# Side-chain swaps in a nanobody against ribonucleoside-diphosphate reductase

The starting design was a 126-residue nanobody (VHH) directed at a ribonucleoside-diphosphate reductase from Pseudonocardiaceae, possibly one domain of the enzyme. All structures and binding effects here were computed, and none was measured.

Target sequence: MPQDVTDAAPVTPTRSRRRLPRVRSGYRLDVDIGGTEFGMTVNVDGDQRLGAVFLDHSKHGSFTHGLVATISELLSTALAYGMPVDEFVERFLHTRFDPCGLTSDPDIRWAASPMDYLARRIGKDFLPRQRQITLGITDANTAAVTA

Starting nanobody: EVQLVESGGGLVQAGDSLRLSCTASGRDFFIFAMAWFRQAPGKEREFVSVIKMVGGITDYADSVRGRFSISADSAKNTVYLQMNSLKPEDTAVYYCAVRVDRPSDLLYREKYLDHWGQGTQVTVSS

Predicted starting complex, target first:
């Protein structure tokens, strides 16, 4: 009998996959980033915490569509296994690749990539304002209390 | 078809406190944020406070910061405005408003709010 089995109870991992309800809640937006249109869908749980995020590209059947869909699955899996929203945002913020440039989101006028945009949108909606300022997502001057 | 029902308005003395509440009802919407605006006689409607239902992020107009506190009960789709240290300048009709389905950081501007309540009168006498 392996000694480790008797010493390793419970064998429940420290992280487990969080499951969202079958009927999902959240928001969706369409955004143009550097001339390319993406869809972004954000799901929340019953406590209004971030549960899943999807990025989609409008042209179905392409190599790019397949990669974006795969990345969305991985992002949502990371959140489902409990990646903190702060770490999620920090990891993808400032990621640089095309398409990049001006966006159609009045809150986020420029993005270094679709992943940078996604990180900025999530940071604005789910992180405390002070943390947004520290990460450079929100201008400290727009939040000035004493100005 | 979102309906907003406000309550808690009234007549109070300067220095008093008052708590407003607003409940959103209806079907087929996601509440992104709820906000309070106010309109004093002869003035334009102005932003008071907002809470994003996701994440609990709050903001306030400078004229009320430190005196007013916004909070929410997401399970009840209800927002509260606790108004402390009231001044005669706070006399206004207070409106509840909601942003549904789409995010925005521009919720201090009326055009970014989707649905509005009928308002509740708050009067602060000296």
């Amino acid at each position: 009998m392996p000694q480790d089995v008797t010493d390793a109870a419970p064998v429940t991992p420290t992280r487990s996959r969080r499951r969202l309800p079958r009927v999902r809640s959240g928001y969706r937006l369409d955004v143009d980033i550097g001339g390319t249109e993406f869809g972004m869908t954000v799901n929340v749980d019953g406590d209004q915490r971030l549960g899943a995020v999807f990025l989609d590209h409008s042209k179905h059947g392409s190599f790019t569509h397949g990669l974006v869909a795969t990345i969305s699955e991985l992002l949502s899996t990371a959140l489902a296994y409990g990646m903190p929203v702060d770490e999620f945002v920090e990891r993808f913020l400032h990621t640089r690749f095309d398409p990049c440039g001006l966006t159609s989101d009045p809150d986020i006028r420029w993005a270094a990539s679709p992943m940078d945009y996604l990180a900025r949108r999530i940071g604005k909606d789910f992180l405390p304002r002070q943390r947004q300022i520290t990460l450079g997502i929100t201008d400290a001057n727009t939040a000035a209390v004493t100005a | 078809e979102v309906q907003l029902v406000e309550s808690g308005g009234g007549l109070v003395q300067a220095g008093d406190s008052l708590r407003l509440s607003c409940t959103a009802s209806g079907r087929d919407f996601f509440i992104f944020a709820m906000a309070w605006f106010r309109q004093a006689p002869g003035k334009e409607r102005e932003f008071v406070s907002v809470i994003k239902m996701v994440g609990g992020i709050t903001d306030y107009a400078d004229s009320v910061r430190g005196r007013f506190s916004i909070s929410a009960d997401s399970a009840k789709n209800t927002v509260y405005l606790q108004m402390n240290s009231l001044k005669p300048e706070d006399t206004a009709v207070y409106y509840c408003a909601v942003r549904v389905d789409r995010p925005s950081d521009l919720l201090y501007r009326e055009k970014y709010l989707d649905h509005w309540g009928q308002g509740t009168q708050v009067t602060v006498s000296s």

Residues are numbered sequentially along each chain, not by an antibody scheme.

All three binding loops met the target. In CDR1, Phe30 lay against target Ser25, Gly26, Tyr27 and Val44, and Phe32 against Tyr27 and Asp125. In CDR2, Lys52 formed a salt bridge with target Asp125, while Val54 and Ile57 covered the stretch from Asp125 to Leu127. In CDR3, Pro103 rested on target Tyr27, Leu29 and Arg121. The binder's Asp105 paired with target Arg121 and Lys124, though it also sat near the like charges of Asp107 and Asp125.

## 1. G55R

Binder Gly55, in CDR2, only grazed target Gln48, Asp125 and Phe126. With arginine there, predicted affinity fell sharply, and the nanobody could not be placed with confidence. A long, charged side chain may not fit where the loop approaches the target helix. The starting design was kept.

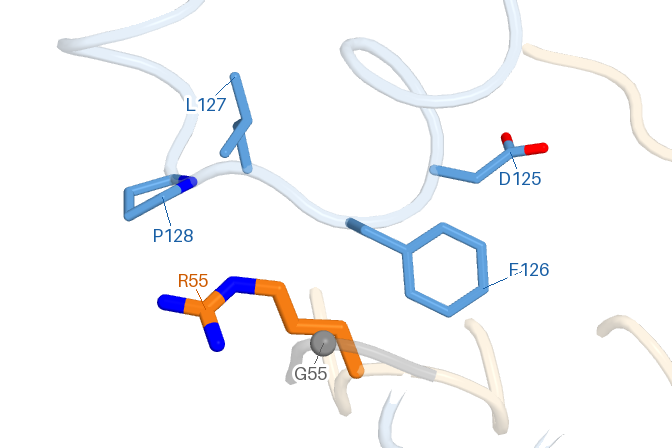
G55R near target Asp125, Phe126 and Leu127, with the old side chain in gray, the new one in orange and target residues in blue. Throughout, dashed lines are the polar contacts of just the one model drawn; only those that persist from model to model count as bonds in the text.

## 2. R102Y

Binder Arg102, in CDR3, made only marginal contact with target Arg28. The tyrosine variant was predicted to bind worse and had no reliable pose. So slight an original contact does not explain the loss, and the swap was dropped.

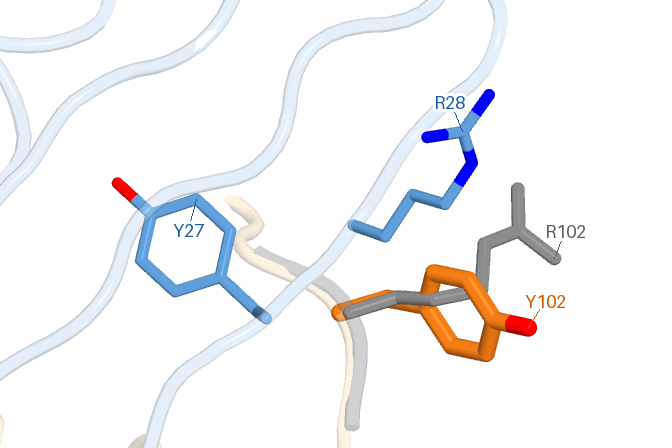
R102Y beside target Tyr27 and Arg28.

## 3. V54P + L106R

In the binder, CDR2 Val54 lay against target Asp125 and Phe126, while CDR3 Leu106 brushed target Pro106 and Asp107. Predicted affinity increased, making this the best design so far.

Pro54 stayed on Phe126. Arg106 formed a salt bridge with target Asp107, leaned on Pro106 and hydrogen-bonded to its backbone. Binder Phe30 also reached target Gln48, although Lys52 lost its salt bridge. Proline may have stiffened CDR2 and arginine complemented an acidic loop, but their contributions could not be separated.

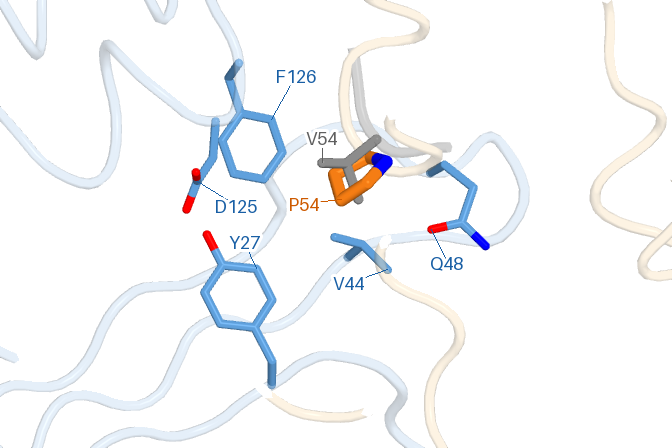
V54P among target Tyr27, Val44, Gln48, Asp125 and Phe126.

## 4. F32P

The ring of binder Phe32 sat against target Tyr27 and Asp125. Predicted binding was much weaker with proline, and no dependable pose emerged. The swap removed an aromatic partner for Tyr27 and may also have distorted CDR1. Phe32 stayed.

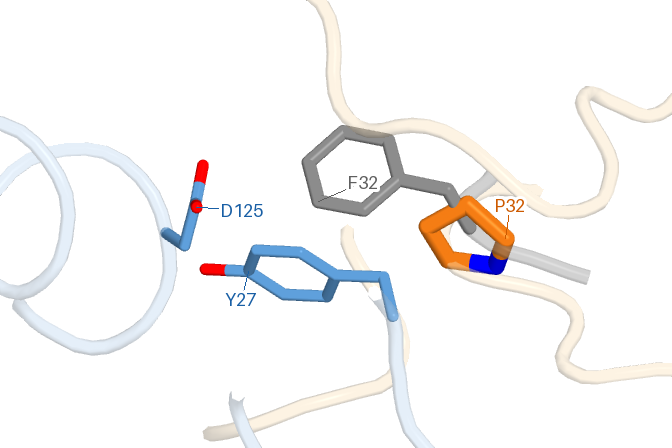
F32P next to target Tyr27 and Asp125.

## 5. Y108I

Binder Tyr108, in CDR3, touched Ala144 and Ala147 in the target's C-terminal tail. Predicted affinity was essentially unchanged. Ile108 contacted target Val145 instead, and binder Ile57 lost touch with Leu127. One nonpolar contact seemed to have replaced another, and the swap was not adopted here.

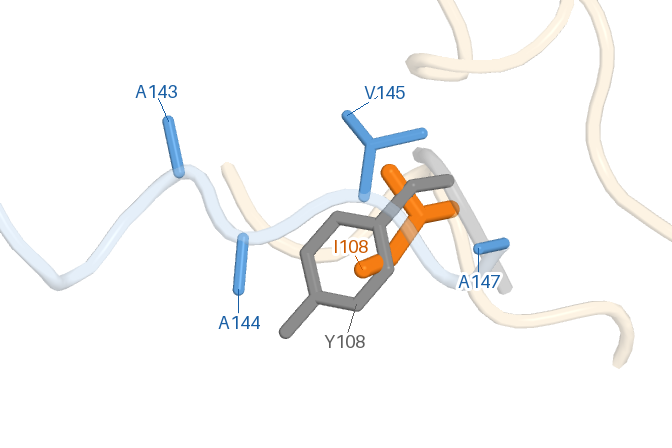
Y108I alongside target Ala143, Ala144, Val145 and Ala147.

## 6. F32L + R106I

Binder Phe32 contacted target Tyr27 and Asp125, and binder Arg106 engaged target Pro106 and Asp107. This variant was predicted to bind far worse, with its placement uncertain. Leucine lacks the flat ring and isoleucine cannot make a salt bridge, so either loss could have mattered. Neither swap was kept.

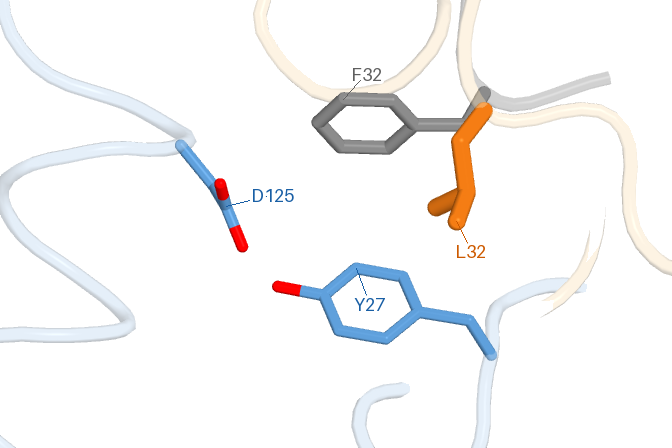
F32L with target Tyr27 and Asp125.

## 7. S104Y + Y108P

Both swaps were in CDR3, where Ser104 hardly met target Asp107 and Tyr108 rested on target Ala144 and Ala147. Predicted affinity decreased steeply, and the model settled on no clear pose. Added bulk at 104 or a constrained backbone at 108 may have upset the loop. The pair was discarded.

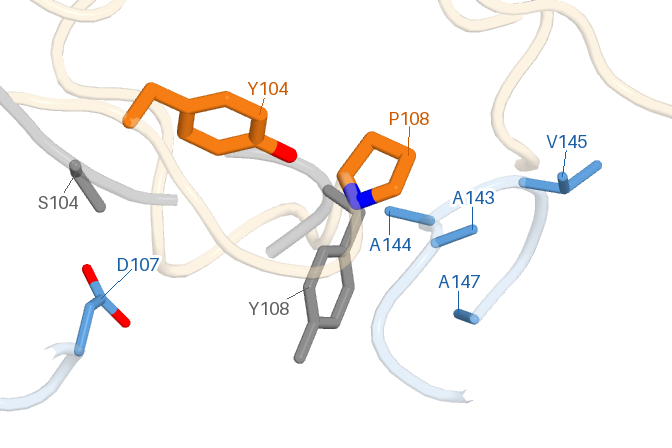
Y108P and S104Y with target Asp107, Ala144, Val145 and Ala147.

## 8. G55S

Binder Gly55 still had only glancing contact with target Gln48, Asp125 and Phe126. With serine, predicted affinity rose sharply, and the variant became the best design so far.

Ser55 lay against Phe126 and made a backbone-to-backbone hydrogen bond with Asp125. Binder Pro54 gained target Gln48 and Asp125, and Ile57 moved from Leu127 to Arg129. Phe30 let go of target Val44, and Phe32 of Asp125. Since the new bond used the main chain, serine probably helped by settling the loop while adding little bulk.

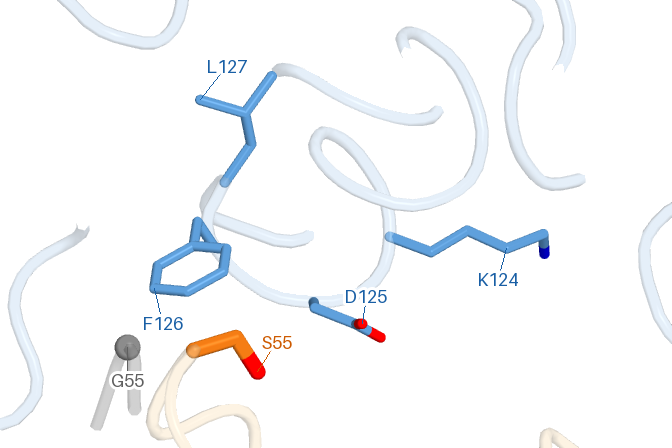
G55S against target Lys124, Asp125, Phe126 and Leu127.

## 9. S55Y

Binder Ser55 held the backbone of target Asp125 and touched Phe126. Tyrosine made predicted binding much weaker.

The ring spread over target Phe126, Leu127 and Pro128, but the backbone bond was gone. Binder Pro54 left Gln48, Ile57 left Arg129, and Lys52 came near the like charge of target Arg121. The extra surface apparently cost CDR2 its close fit, so serine was retained.

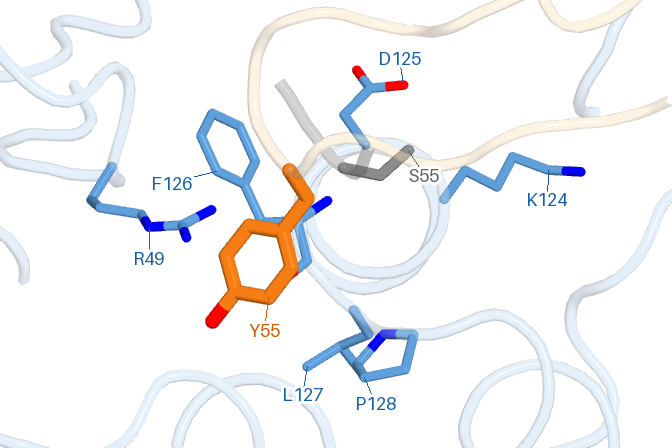
S55Y near target Asp125, Phe126, Leu127 and Pro128.

## 10. Y108I

Binder Tyr108 now lay on target Ala144 and Val145. In this background, which included Ser55, the isoleucine variant was predicted to bind better and became the best design so far.

Ile108 fitted against target Val145, Thr146 and Ala147, with a main-chain hydrogen bond to Thr146. Binder Val50 and Lys52 also met Val145, and Asp59 hydrogen-bonded to its backbone. The compact, branched side chain seemingly let the tail lie closer. The same swap had been neutral in variant 5, so its value depended on the rest of the design.

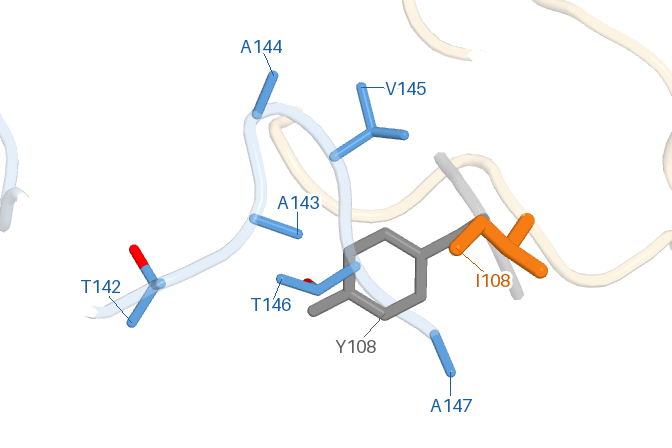
Y108I along the target tail from Thr142 to Ala147.

## 11. S55K

Binder Ser55 was bonded to the main chain of target Asp125 and nestled against Phe126. Predicted affinity fell a long way with lysine, and no trustworthy pose was found. As with arginine and tyrosine, size was a plausible cause, and the nearby acid did not rescue a positive charge. Ser55 remained.

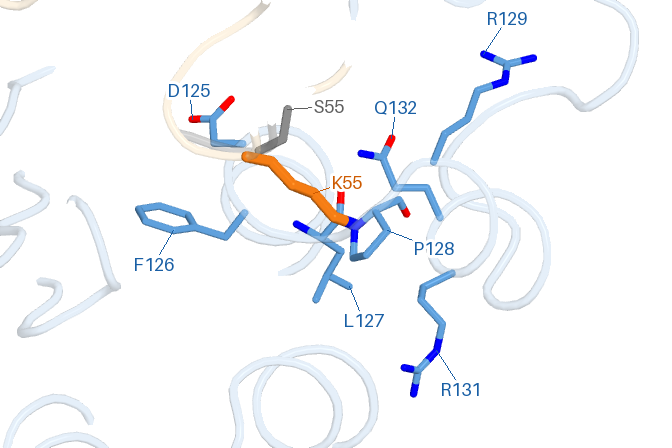
S55K laid onto the earlier design's pose, near target Asp125, Phe126, Arg129 and Gln132.

## 12. F30Y + Y112F

Binder Phe30 covered target Gly26, Tyr27 and Gln48, and CDR3 Tyr112 touched target Ala147. Predicted binding was far weaker, and the complex could not be modelled confidently. The swaps merely added one hydroxyl and removed another. Burying a polar group at 30 might be costly, but this was not tested alone. Both were set aside.

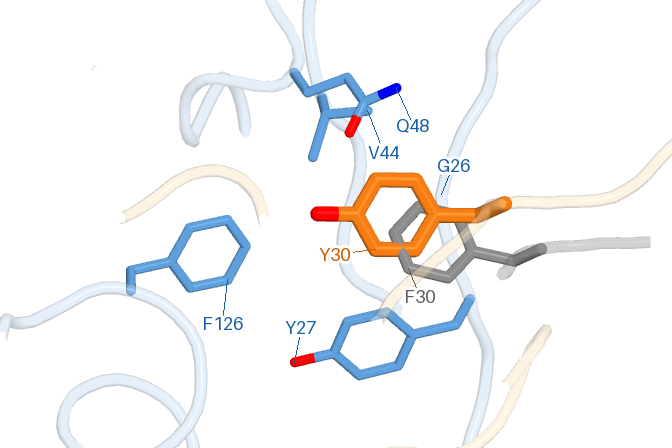
F30Y among target Gly26, Tyr27, Val44, Gln48 and Phe126.

## 13. P54N + T58W

In CDR2, Pro54 sat against target Gln48, Asp125 and Phe126, while Thr58 skimmed target Ala144. A large decrease in predicted affinity followed, leaving the pose in doubt. Asparagine may have loosened the loop, or tryptophan may have crowded the tail. Neither was carried forward.

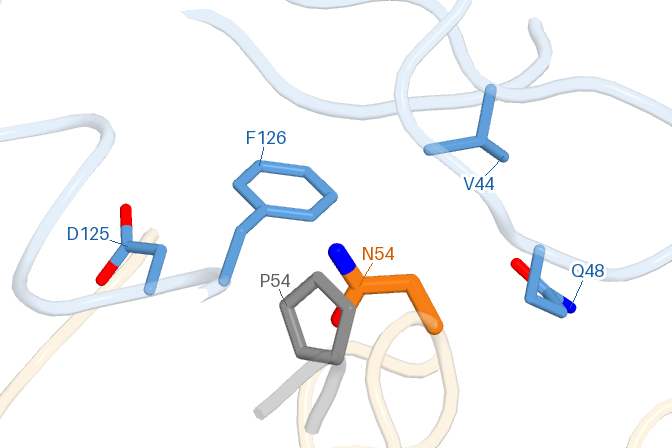
P54N with target Val44, Gln48, Asp125 and Phe126.

## 14. Y112W

Binder Tyr112 contacted the target's last residue, Ala147. With tryptophan, predicted affinity held about level. Trp112 kept that contact, while binder Lys52 slipped off Val145 and Ser55 off Phe126. A small alanine probably offered the larger ring little more to cover, and tyrosine stayed.

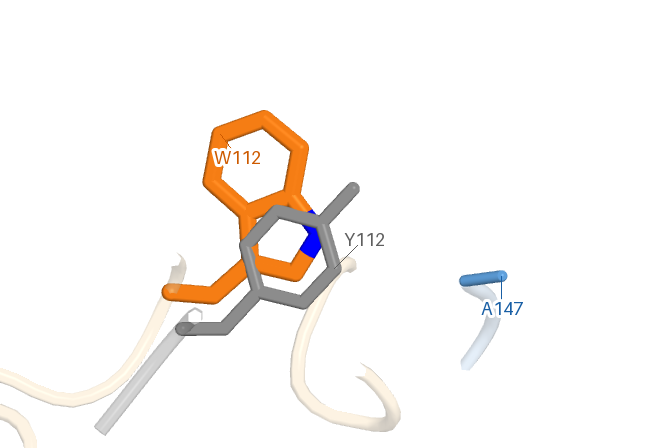
Y112W beside target Ala147.

## 15. S55N + I108N

Binder Ser55 engaged target Asp125 and Phe126, and Ile108 ran along target Val145 to Ala147. The variant was predicted to bind much worse.

The pose shifted. Asn55 hydrogen-bonded to the backbones of target Lys124, Asp125 and Leu127, but Asn108 made no lasting contact, and binder Val50 and Lys52 lost Val145. The new polar bonds apparently did not make up for a looser hold on the tail, though neither swap was isolated. Both were dropped.

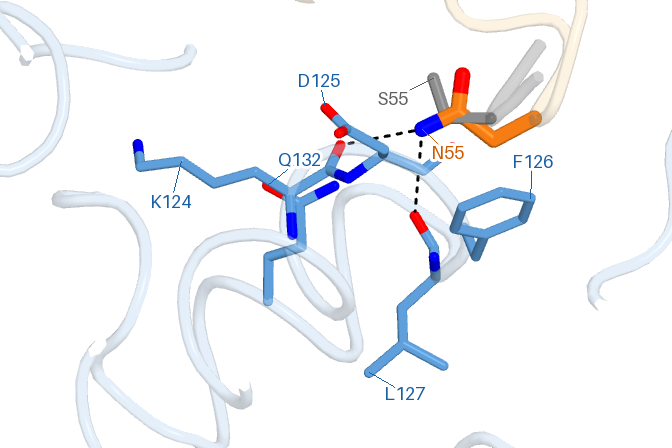
S55N near target Lys124, Asp125, Phe126 and Leu127.

## 16. R99K + R109L

In CDR3, Arg99 had no persistent contact with the target, and Arg109 lay against target Ala147. Predicted binding was stronger, and this became the best design so far.

Lys99 likewise stayed clear of the target, Leu109 kept the Ala147 contact, and binder Lys52 lost Val145. Leucine may suit an alanine neighbor better than arginine does, but the contacts did not clearly explain the gain or assign it to either swap.

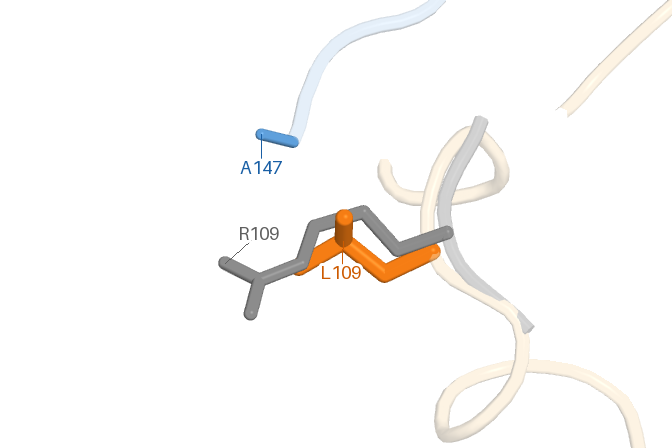
R109L next to target Ala147.

## 17. F32I + D105K

Binder Phe32 rested on target Tyr27. The binder's Asp105 formed a salt bridge with target Lys124 and backbone hydrogen bonds with Asp107 and Thr146, despite sharing Asp107's charge. Predicted affinity decreased greatly, with no convincing pose. The charge reversal could have set lysine against Lys124, and the ring at 32 was lost too. The pair was not kept.

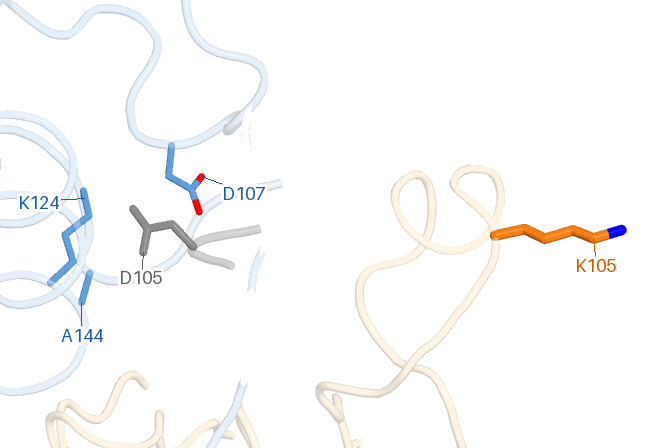
D105K laid onto the earlier design's pose, with target Asp107, Lys124 and Ala144.

## 18. D59G + L107F

Binder Asp59, in CDR2, touched target Ala144 and Val145 and hydrogen-bonded to the latter's backbone. Binder Leu107, in CDR3, lay on Val145 and shared a main-chain bond with Thr146. Predicted affinity fell heavily, and the binding position became uncertain. Glycine removed a side chain from one flank of the tail, and phenylalanine may have crowded the other. Both swaps were discarded.

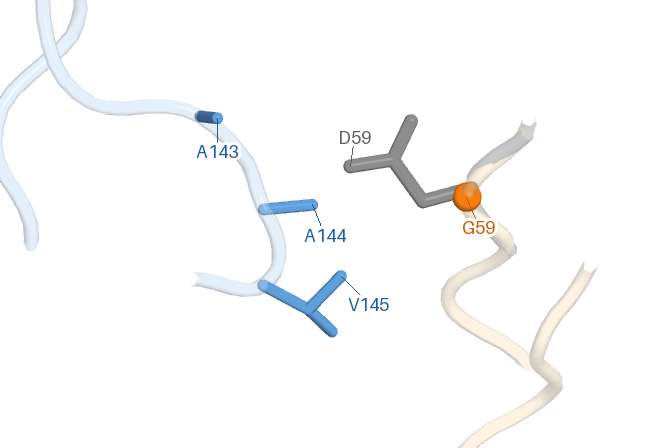
D59G laid onto the earlier design's pose, beside target Ala143, Ala144 and Val145.

## The final design

The best design overall was variant 16, carrying V54P + G55S + R99K + L106R + Y108I + R109L. It had a confidently modelled interface and was predicted to bind far better than the start.

Final nanobody: EVQLVESGGGLVQAGDSLRLSCTASGRDFFIFAMAWFRQAPGKEREFVSVIKMPSGITDYADSVRGRFSISADSAKNTVYLQMNSLKPEDTAVYYCAVKVDRPSDRLILEKYLDHWGQGTQVTVSS

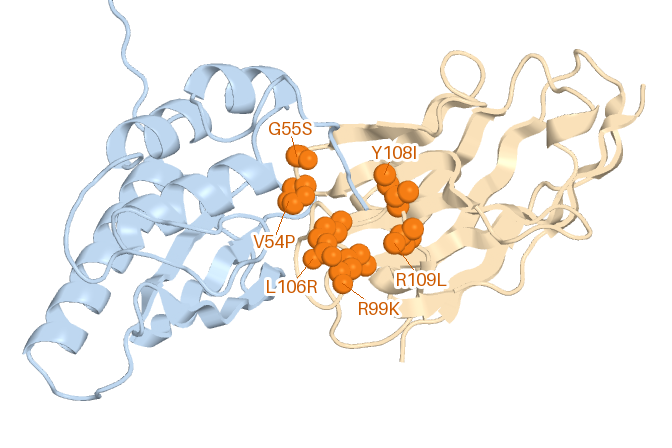
The whole final complex, with the target in pale blue, the binder in pale orange and side chains that differ from the start as orange spheres.

## What this target wants from a binder

At target Tyr27, the predictions favor keeping the binder's Phe30 and Phe32. Every variant that changed either had much weaker predicted binding, although only F32P was tested alone.

Around target Asp125 and Phe126, they favor a compact CDR2, with Pro54 and especially Ser55, whose backbone bonds to Asp125. Arginine, lysine and tyrosine at 55 are best avoided.

Along the tail from target Ala144 to Ala147, they favor aliphatic side chains and backbone hydrogen bonds. Binder Val50, Leu107, Ile108 and Leu109 supplied the nonpolar surface, Asp59 bonded to Val145, and the CDR3 main chain bonded to Thr146. Enlarging the ring at 112 brought no gain.

Near the target helix, the favored design kept binder Pro103 against Leu29, Arg121 and Asp125, and an acid at binder position 105 facing Lys124. Binder Arg102 ended up paired with the target's Asp105, while Arg106 had traded its salt bridge for contact with Ala147. Overall, the predictions favor modest side chains that let the backbones meet, and disfavor added bulk at the tightest approaches.